# Substitutions in a minibinder against an Aeromonas integrase

The binder covers a largely helical surface of an Aeromonas integrase, where nonpolar side chains lie beside charged ones. The target sequence may represent just one domain, and the binder is a 74-residue miniprotein that meets it mainly through helix 3. All structures and effects on binding here come from computational prediction, not measurement.

Target: MSKINEGFVKRNQNSWVAVYLDYRVAYSENRFGAMAEHLANRALTRLKSGTYDPDREDMMLRHSWPMRDAIVPLGISIGQLRHWMLTGTIEGKPITPPRRDTKGVDRISGCELIMAMERLTIARAK

Starting binder: MTVEEAVREYKELLEELRPEYGDDPDFVDEAYDEIIERIAPLLSSEDAFEVMAVMIEMGEEALEEMEEEEEEQQ

The predicted pose of the binder on its target:
């Protein structure tokens, strides 16, 4: 049985790529930093279980979410959210806050939100 | 609670609210806010985010259906 039929994750220059059958899903280190490998492995798991939806995943990453909704996936209070925006920390742990655009809106991209969720999960495990 | 159960709740709420709103698209956001408040706290962080994404997709579909109905009535 070929390696593609079992699935794997490989690094391709500045990207991590989940490979399964005829699927190729890449996460750029320029965009996701150290989380790119984790996201590729997450995608591989979902590809193998048949739950990966590329349109949904793309929308999650690209969608602009109201900042106040970020408390839900982060599992934090609105006060903690405000503190994070001011200090760059959640529960005393350094978590990169969202980049503000030139319009000063109170929204967060799905990409920024996923990165914060993963970083907080790792930080809480320590 | 599961992602599937939460998504079903959203679908049911969209169907319940749609006729009350006429041509007002706010039923989509009303249903979304209700699920966020009531259901999302019962989910893991990853599952809650999955539900949020599904609701955006389903809300867009519901608005397209509403627009098609309006065109047919004009």
């Amino acid at each position: 049985m070929s390696k593609i039929n079992e699935g794997f994750v490989k690094r391709n220059q500045n990207s991590w790529v989940a490979v399964y059958l005829d699927y190729r899903v890449a996460y750029s280190e320029n965009r996701f930093g150290a989380m790119a490998e984790h996201l590729a492995n997450r995608a591989l798991t979902r590809l193998k279980s048949g739950t990966y939806d590329p349109d949904r995943e793309d929308m999650m990453l690209r969608h602009s979410w109201p900042m106040r909704d970020a408390i839900v996936p982060l599992g934090i209070s609105i006060g903690q959210l405000r503190h994070w925006m001011l200090t760059g920390t959640i529960e005393g742990k350094p978590i990169t806050p969202p980049r503000r655009d030139t319009k000063g809106v109170d929204r967060i991209s799905g990409c920024e939100l996923i990165m914060a969720m993963e970083r907080l999960t790792i930080a809480r495990a320590k | 609670m599961t992602v599937e159960e939460a998504v079903r709740e959203y679908k049911e709420l969209l169907e319940e609210l749609r006729p009350e709103y006429g041509d007002d698209p706010d039923f989509v956001d009303e249903a979304y806010d209700e699920i966020i408040e009531r259901i999302a706290p019962l989910l893991s962080s990853e599952d809650a985010f999955e539900v949020m994404a599904v609701m955006i997709e389903m809300g867009e579909e519901a608005l397209e259906e509403m627009e098609e109905e309006e065109e047919e009535q004009q």

Substitutions are always in the binder.

## S45P+F49A+I56L

Q: S45 hydrogen-bonds to the backbone of target P73, F49 sits among target M60, W65, P73, L113, I114 and M117, and I56 touches target M59, H63 and W65. What does S45P+F49A+I56L do?

A: Predicted affinity decreases sharply, and no reliable pose emerges. Alanine may leave the nonpolar patch uncovered, though the three effects cannot be separated.

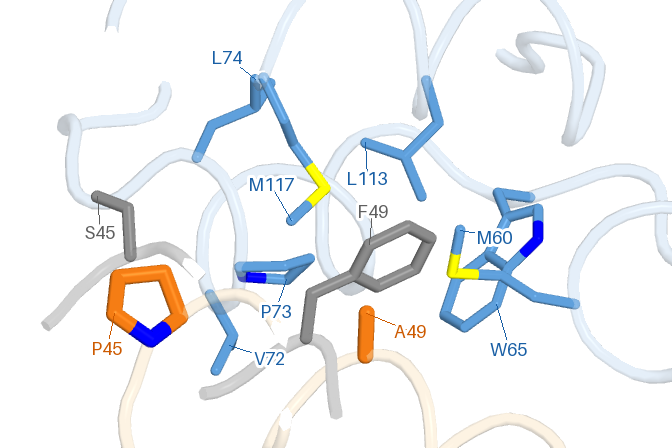
F49A and S45P near target M60, W65 and P73, with old side chains gray, new ones orange and target residues blue. Throughout, dashed lines are the polar contacts of just the one model drawn; a bond that most other predictions lack is treated as absent in the text.

## E46Q+F49Q+E50T

Q: Flanking the nonpolar contacts of F49, E46 forms a salt bridge with target R42, and E50 with target R46 and R56. How does E46Q+F49Q+E50T fare?

A: The calculation strongly disfavors it and cannot place the binder confidently. Losing both charges while making position 49 polar probably removes much of the attraction.

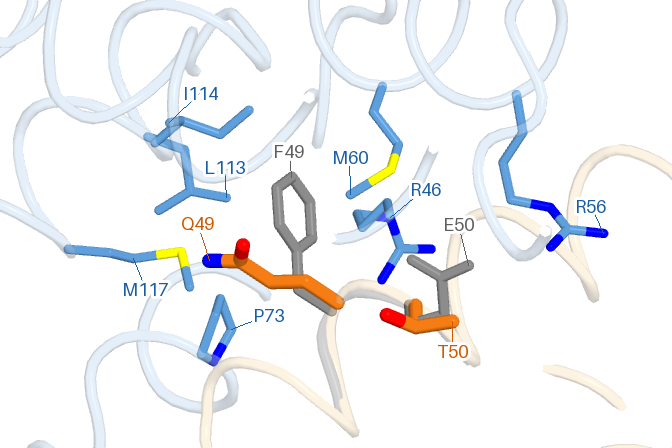
F49Q and E50T, overlaid on the earlier pose, near target R46, R56 and M60.

## F49L

Q: The F49 ring rests in the target's nonpolar patch. What follows from F49L alone?

A: Computed binding goes up, making this the best design so far. Leucine touches target M60, W65, I114 and M117, and its smaller, branched side chain may fit more comfortably.

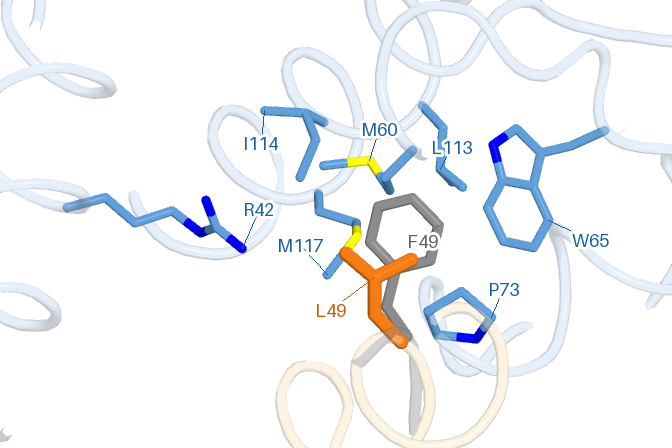
F49L among target M60, W65, I114 and M117.

## S45W

Q: S45W replaces the serine that began hydrogen-bonded to target P73. What happens?

A: The variant is far less likely to bind, by the model, and has no dependable pose. Tryptophan is probably too bulky here.

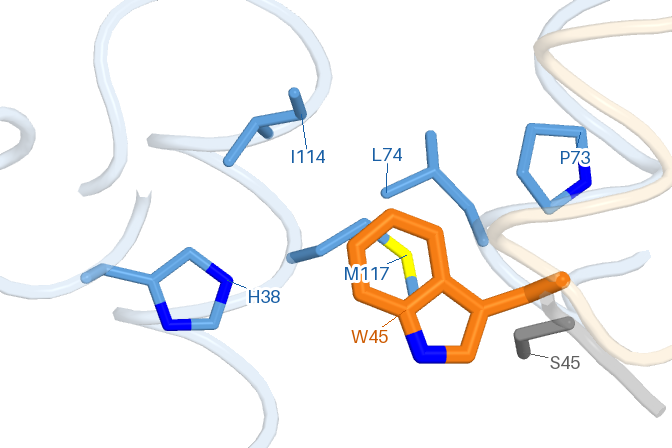
S45W near target H38, P73 and M117.

## E4H+P25R+I56K

Q: E4 in helix 1 and P25 in helix 2 make no lasting target contact, while I56 touches target M59, H63 and W65. What does E4H+P25R+I56K do?

A: Predicted affinity increases, and all three substitutions carry forward. H4 and R25 stay off the interface, and K56 retains target H63 and W65, presumably through its hydrocarbon stem. Target R46 switches from binder E50 to E46, and binder D47 pairs with target R56. This rearrangement may help, but no single substitution can be credited.

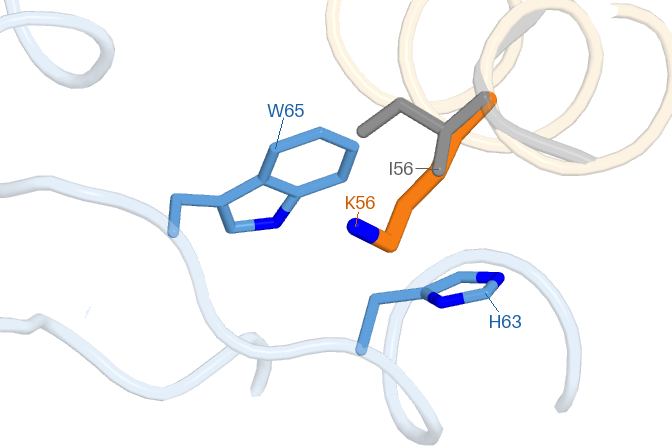
I56K beside target H63 and W65, with the old binder overlaid on the new pose.

## M58D

Q: M58 lies in helix 3 without a steady target partner. Does M58D matter?

A: Computed binding goes down steeply. Aspartate also lacks a partner, and binder D47 loses its bridge to target R56. The contacts explain little; the charge may disturb the binder's own packing.

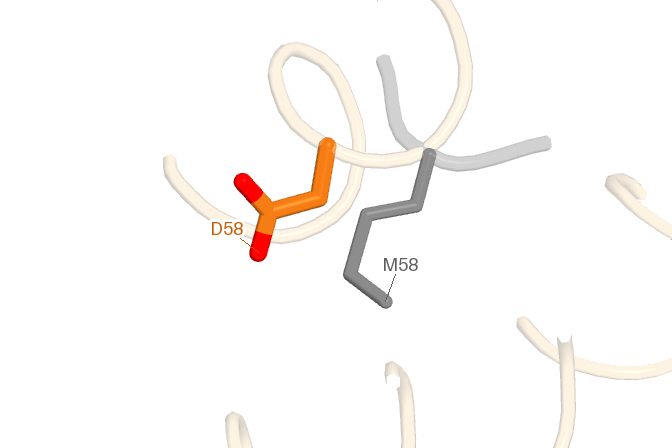
M58D, with no target residue close enough to draw.

## E46Y+D47F+A53V

Q: E46 now pairs with target R42, R46 and R56, D47 pairs with target R56, and A53 touches target M59 and W65. How does E46Y+D47F+A53V fare?

A: It is heavily disfavored by the calculation, with no credible pose. Replacing acids with rings sacrifices salt bridges, and valine may add crowding.

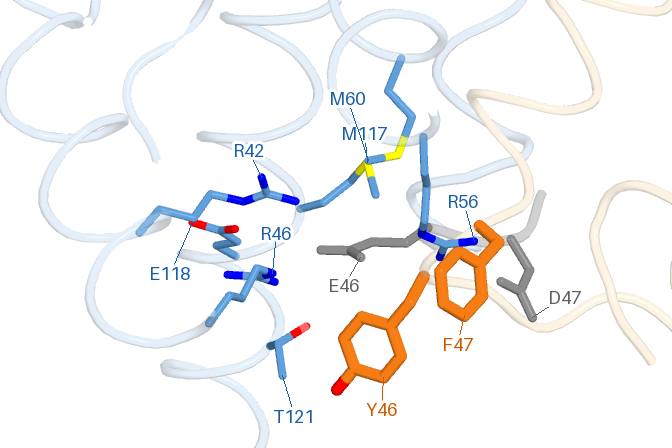
E46Y and D47F, overlaid on the earlier pose, near target R42, R46 and R56.

## A53L+K56R+E57M

Q: A53 touches target M59 and W65, and K56 target H63 and W65. E57 meets target M59, bridges to target R62 and hydrogen-bonds to target H63. What does A53L+K56R+E57M do?

A: Predicted affinity decreases. L53 reaches target M60, H63 and W65, the new arginine pairs with target D69, and M57 touches target M59. However, binder D47 and E50 both lose target R56, so the larger side chains may shift the helix.

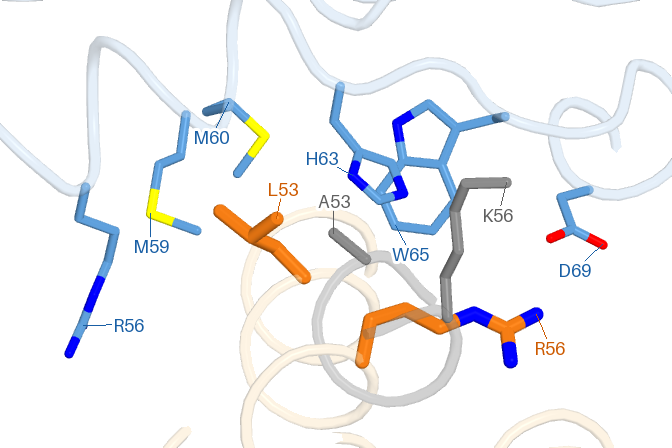
A53L and K56R near target M60, H63, W65 and D69.

## A48E+E50K+M52F

Q: A48 grazes target V72 and P73, E50 pairs with target R56, and M52 lies against target W65, D69, V72 and P73. What follows from A48E+E50K+M52F?

A: By the model, binding becomes much less likely and the pose uncertain. Target arginines plausibly repel K50, though either other substitution could contribute.

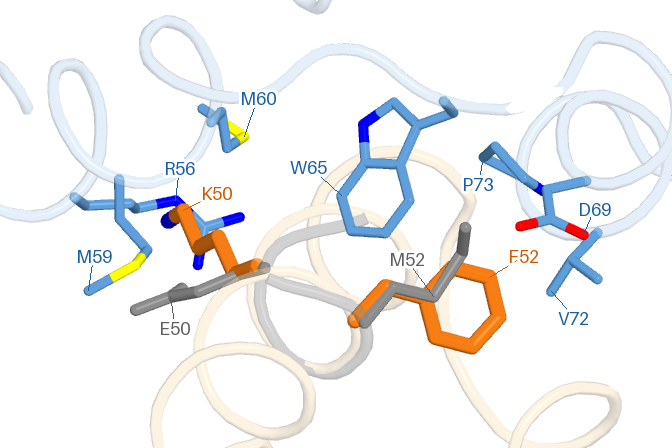
M52F and E50K, overlaid on the earlier pose, near target R56, W65 and D69.

## D47Y

Q: D47 forms a salt bridge with target R56. What does D47Y do?

A: Computed binding goes down markedly. Tyrosine finds no steady target contact. Losing negative charge near the arginines may matter, as may the added bulk.

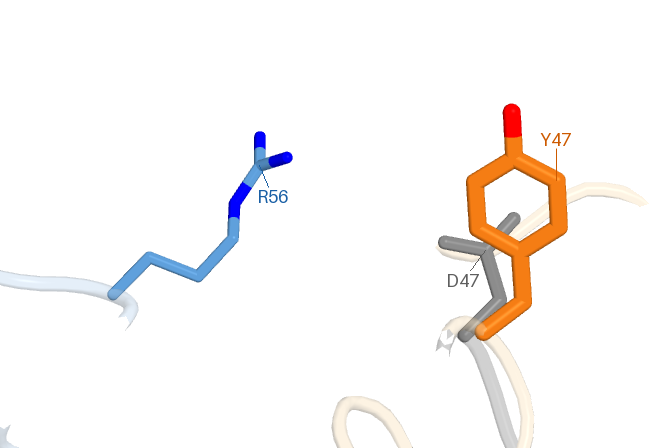
D47Y near target R56.

## E46M+E50D+K56A

Q: E46 engages the target's arginine cluster and M60, E50 pairs with target R56, and K56 touches target H63 and W65. How does E46M+E50D+K56A fare?

A: The calculation strongly disfavors it, leaving the pose unresolved. Removing one acid, shortening another and trimming the lysine probably weakens both charge pairing and packing.

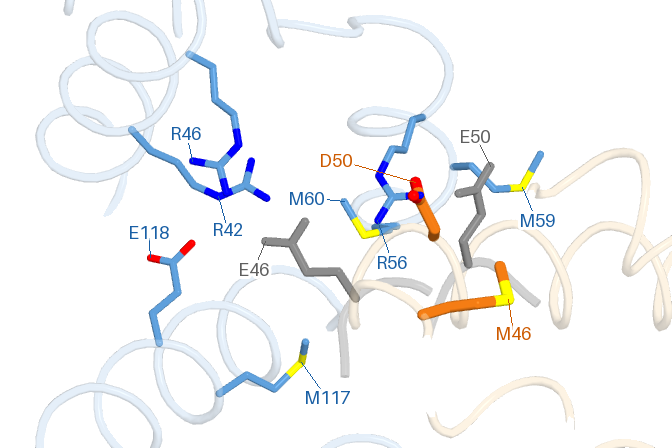
E46M and E50D, overlaid on the earlier pose, near target R42, R46 and R56.

## L49F

Q: L49 contacts target M60, W65, L113, I114 and M117. What happens when L49F restores the original ring?

A: Predicted affinity decreases greatly, and no trustworthy pose remains. The starting design accommodated phenylalanine, so the substitutions adopted since may make the ring harder to fit.

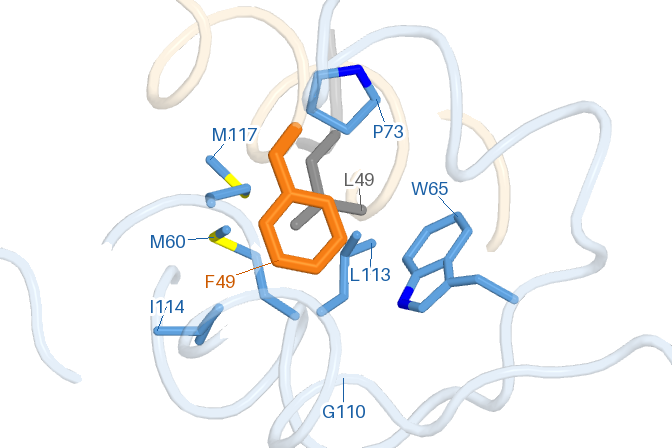
L49F among target M60, W65, L113 and I114.

## S45G+A48T+E57M

Q: S45 hydrogen-bonds to target P73 and touches target M117, A48 brushes target V72 and P73, and E57 engages target M59, R62 and H63. What does S45G+A48T+E57M do?

A: It is favored by the calculation and becomes the best design so far. G45 makes only glancing contact, T48 rests against target P73, and M57 lies along target D55, R56 and M59. Binder E46 gains a hydrogen bond to target H38, and E50 a bridge to target R42. These gains may outweigh the losses, which include the D47 bridge, but no substitution's share is isolated.

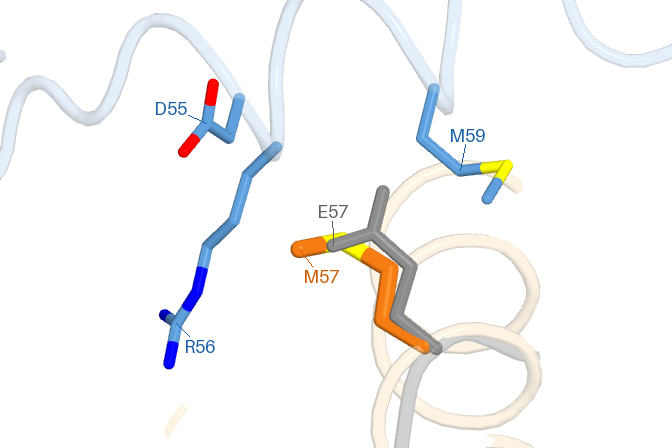
E57M near target D55, R56 and M59, with the old binder overlaid on the new pose.

## S44P+E46M+E50D

Q: Loop residue S44 has no steady target contact, E46 engages target H38 and R42, and E50 bridges target R42 and R46. What follows from S44P+E46M+E50D?

A: Computed binding goes down sharply, without a reliable pose. Methionine cannot replace the salt bridge of E46, which probably contributes.

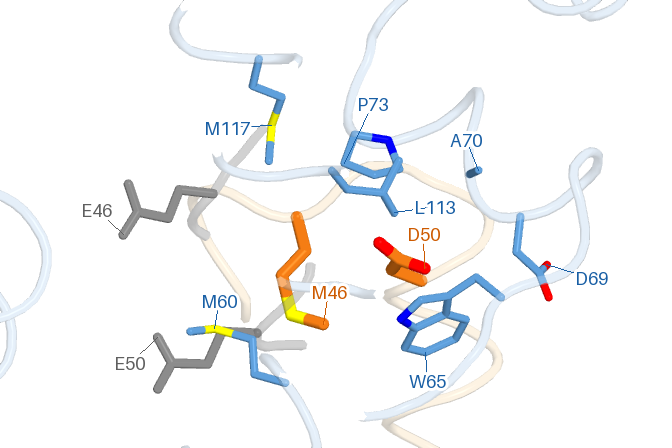
E46M and E50D, overlaid on the earlier pose, with target M60, W65 and M117.

## L49F+E50D+A53E

Q: L49 fills the nonpolar patch, now reaching target G110, E50 bridges target R42 and R46, and A53 touches target M59 and M60. How does L49F+E50D+A53E fare?

A: The model finds it far less likely to bind and settles on no pose. A charge against the target methionines may compound the ring's poor fit.

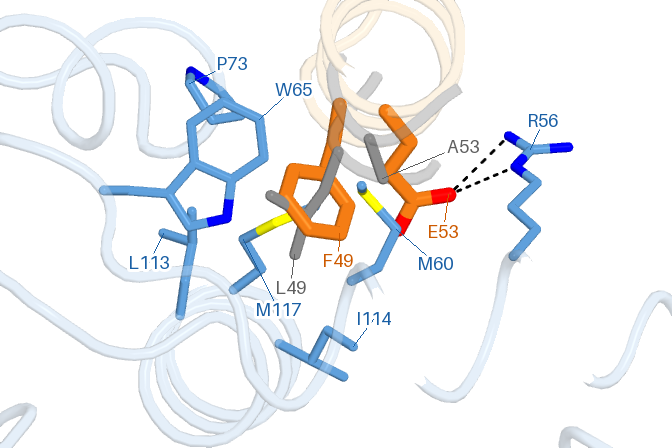
L49F and A53E near target R56, M60 and W65.

## E50D

Q: E50 pairs with target R42 and R46 and touches target M60. What does E50D do alone?

A: Predicted affinity decreases steeply. Aspartate keeps target R46 and touches target R56, but loses target R42 and M60. Binder E46 also loses its hydrogen bond to target H38. With charge unchanged, reach appears to matter.

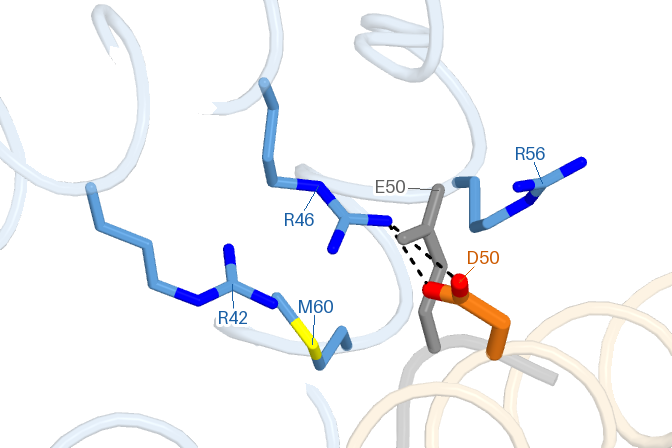
E50D among target R42, R46, R56 and M60.

## L49F+M52E+A53F

Q: L49 occupies the nonpolar patch, M52 touches target W65, D69 and P73, and A53 meets target M59 and M60. What does L49F+M52E+A53F do?

A: It is strongly disfavored by the calculation, and its placement is uncertain. The rings may crowd the interface, while target D69 could repel E52.

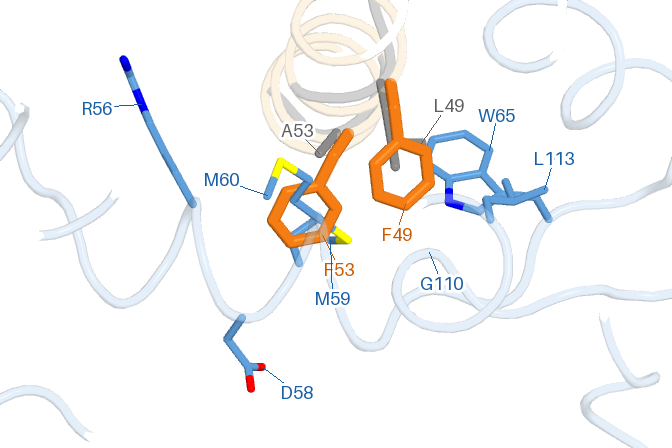
L49F and A53F, overlaid on the earlier pose, near target M59, M60 and W65.

## E4H+P25R+S45G+A48T+F49L+I56K+E57M

These substitutions together give the best design overall, with a confidently modelled interface and predicted binding far above the start.

Final binder: MTVHEAVREYKELLEELRPEYGDDRDFVDEAYDEIIERIAPLLSGEDTLEVMAVMKMMGEEALEEMEEEEEEQQ

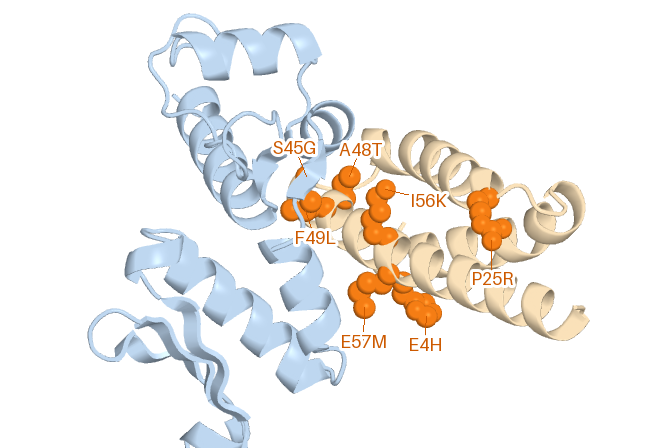
The final complex, with the target pale blue, the binder pale orange and substituted side chains as orange spheres.

## What this target wants

The predictions favor a helix with leucine, rather than phenylalanine, at binder position 49, facing target M60, W65, L113 and I114. Around it, the best design packs T48, M52, a small A53, V54, K56 and M57 against the target. From helix 2, Y32 hydrogen-bonds to target D69 and I36 touches target V72.

Beside this patch, the predictions favor acids facing the target's arginines. Binder position 50 does best with glutamate's length, and 47 with aspartate over tyrosine, although its salt bridge is dispensable. Glutamate also appears suitable at 46, which was changed only in combinations.

The calculation argues against a bulky ring at binder position 45 and aspartate at 58. Less directly, the combined variants warn against a tiny or polar residue at 49, positive charge at 50, and enlarging or charging 52 and 53.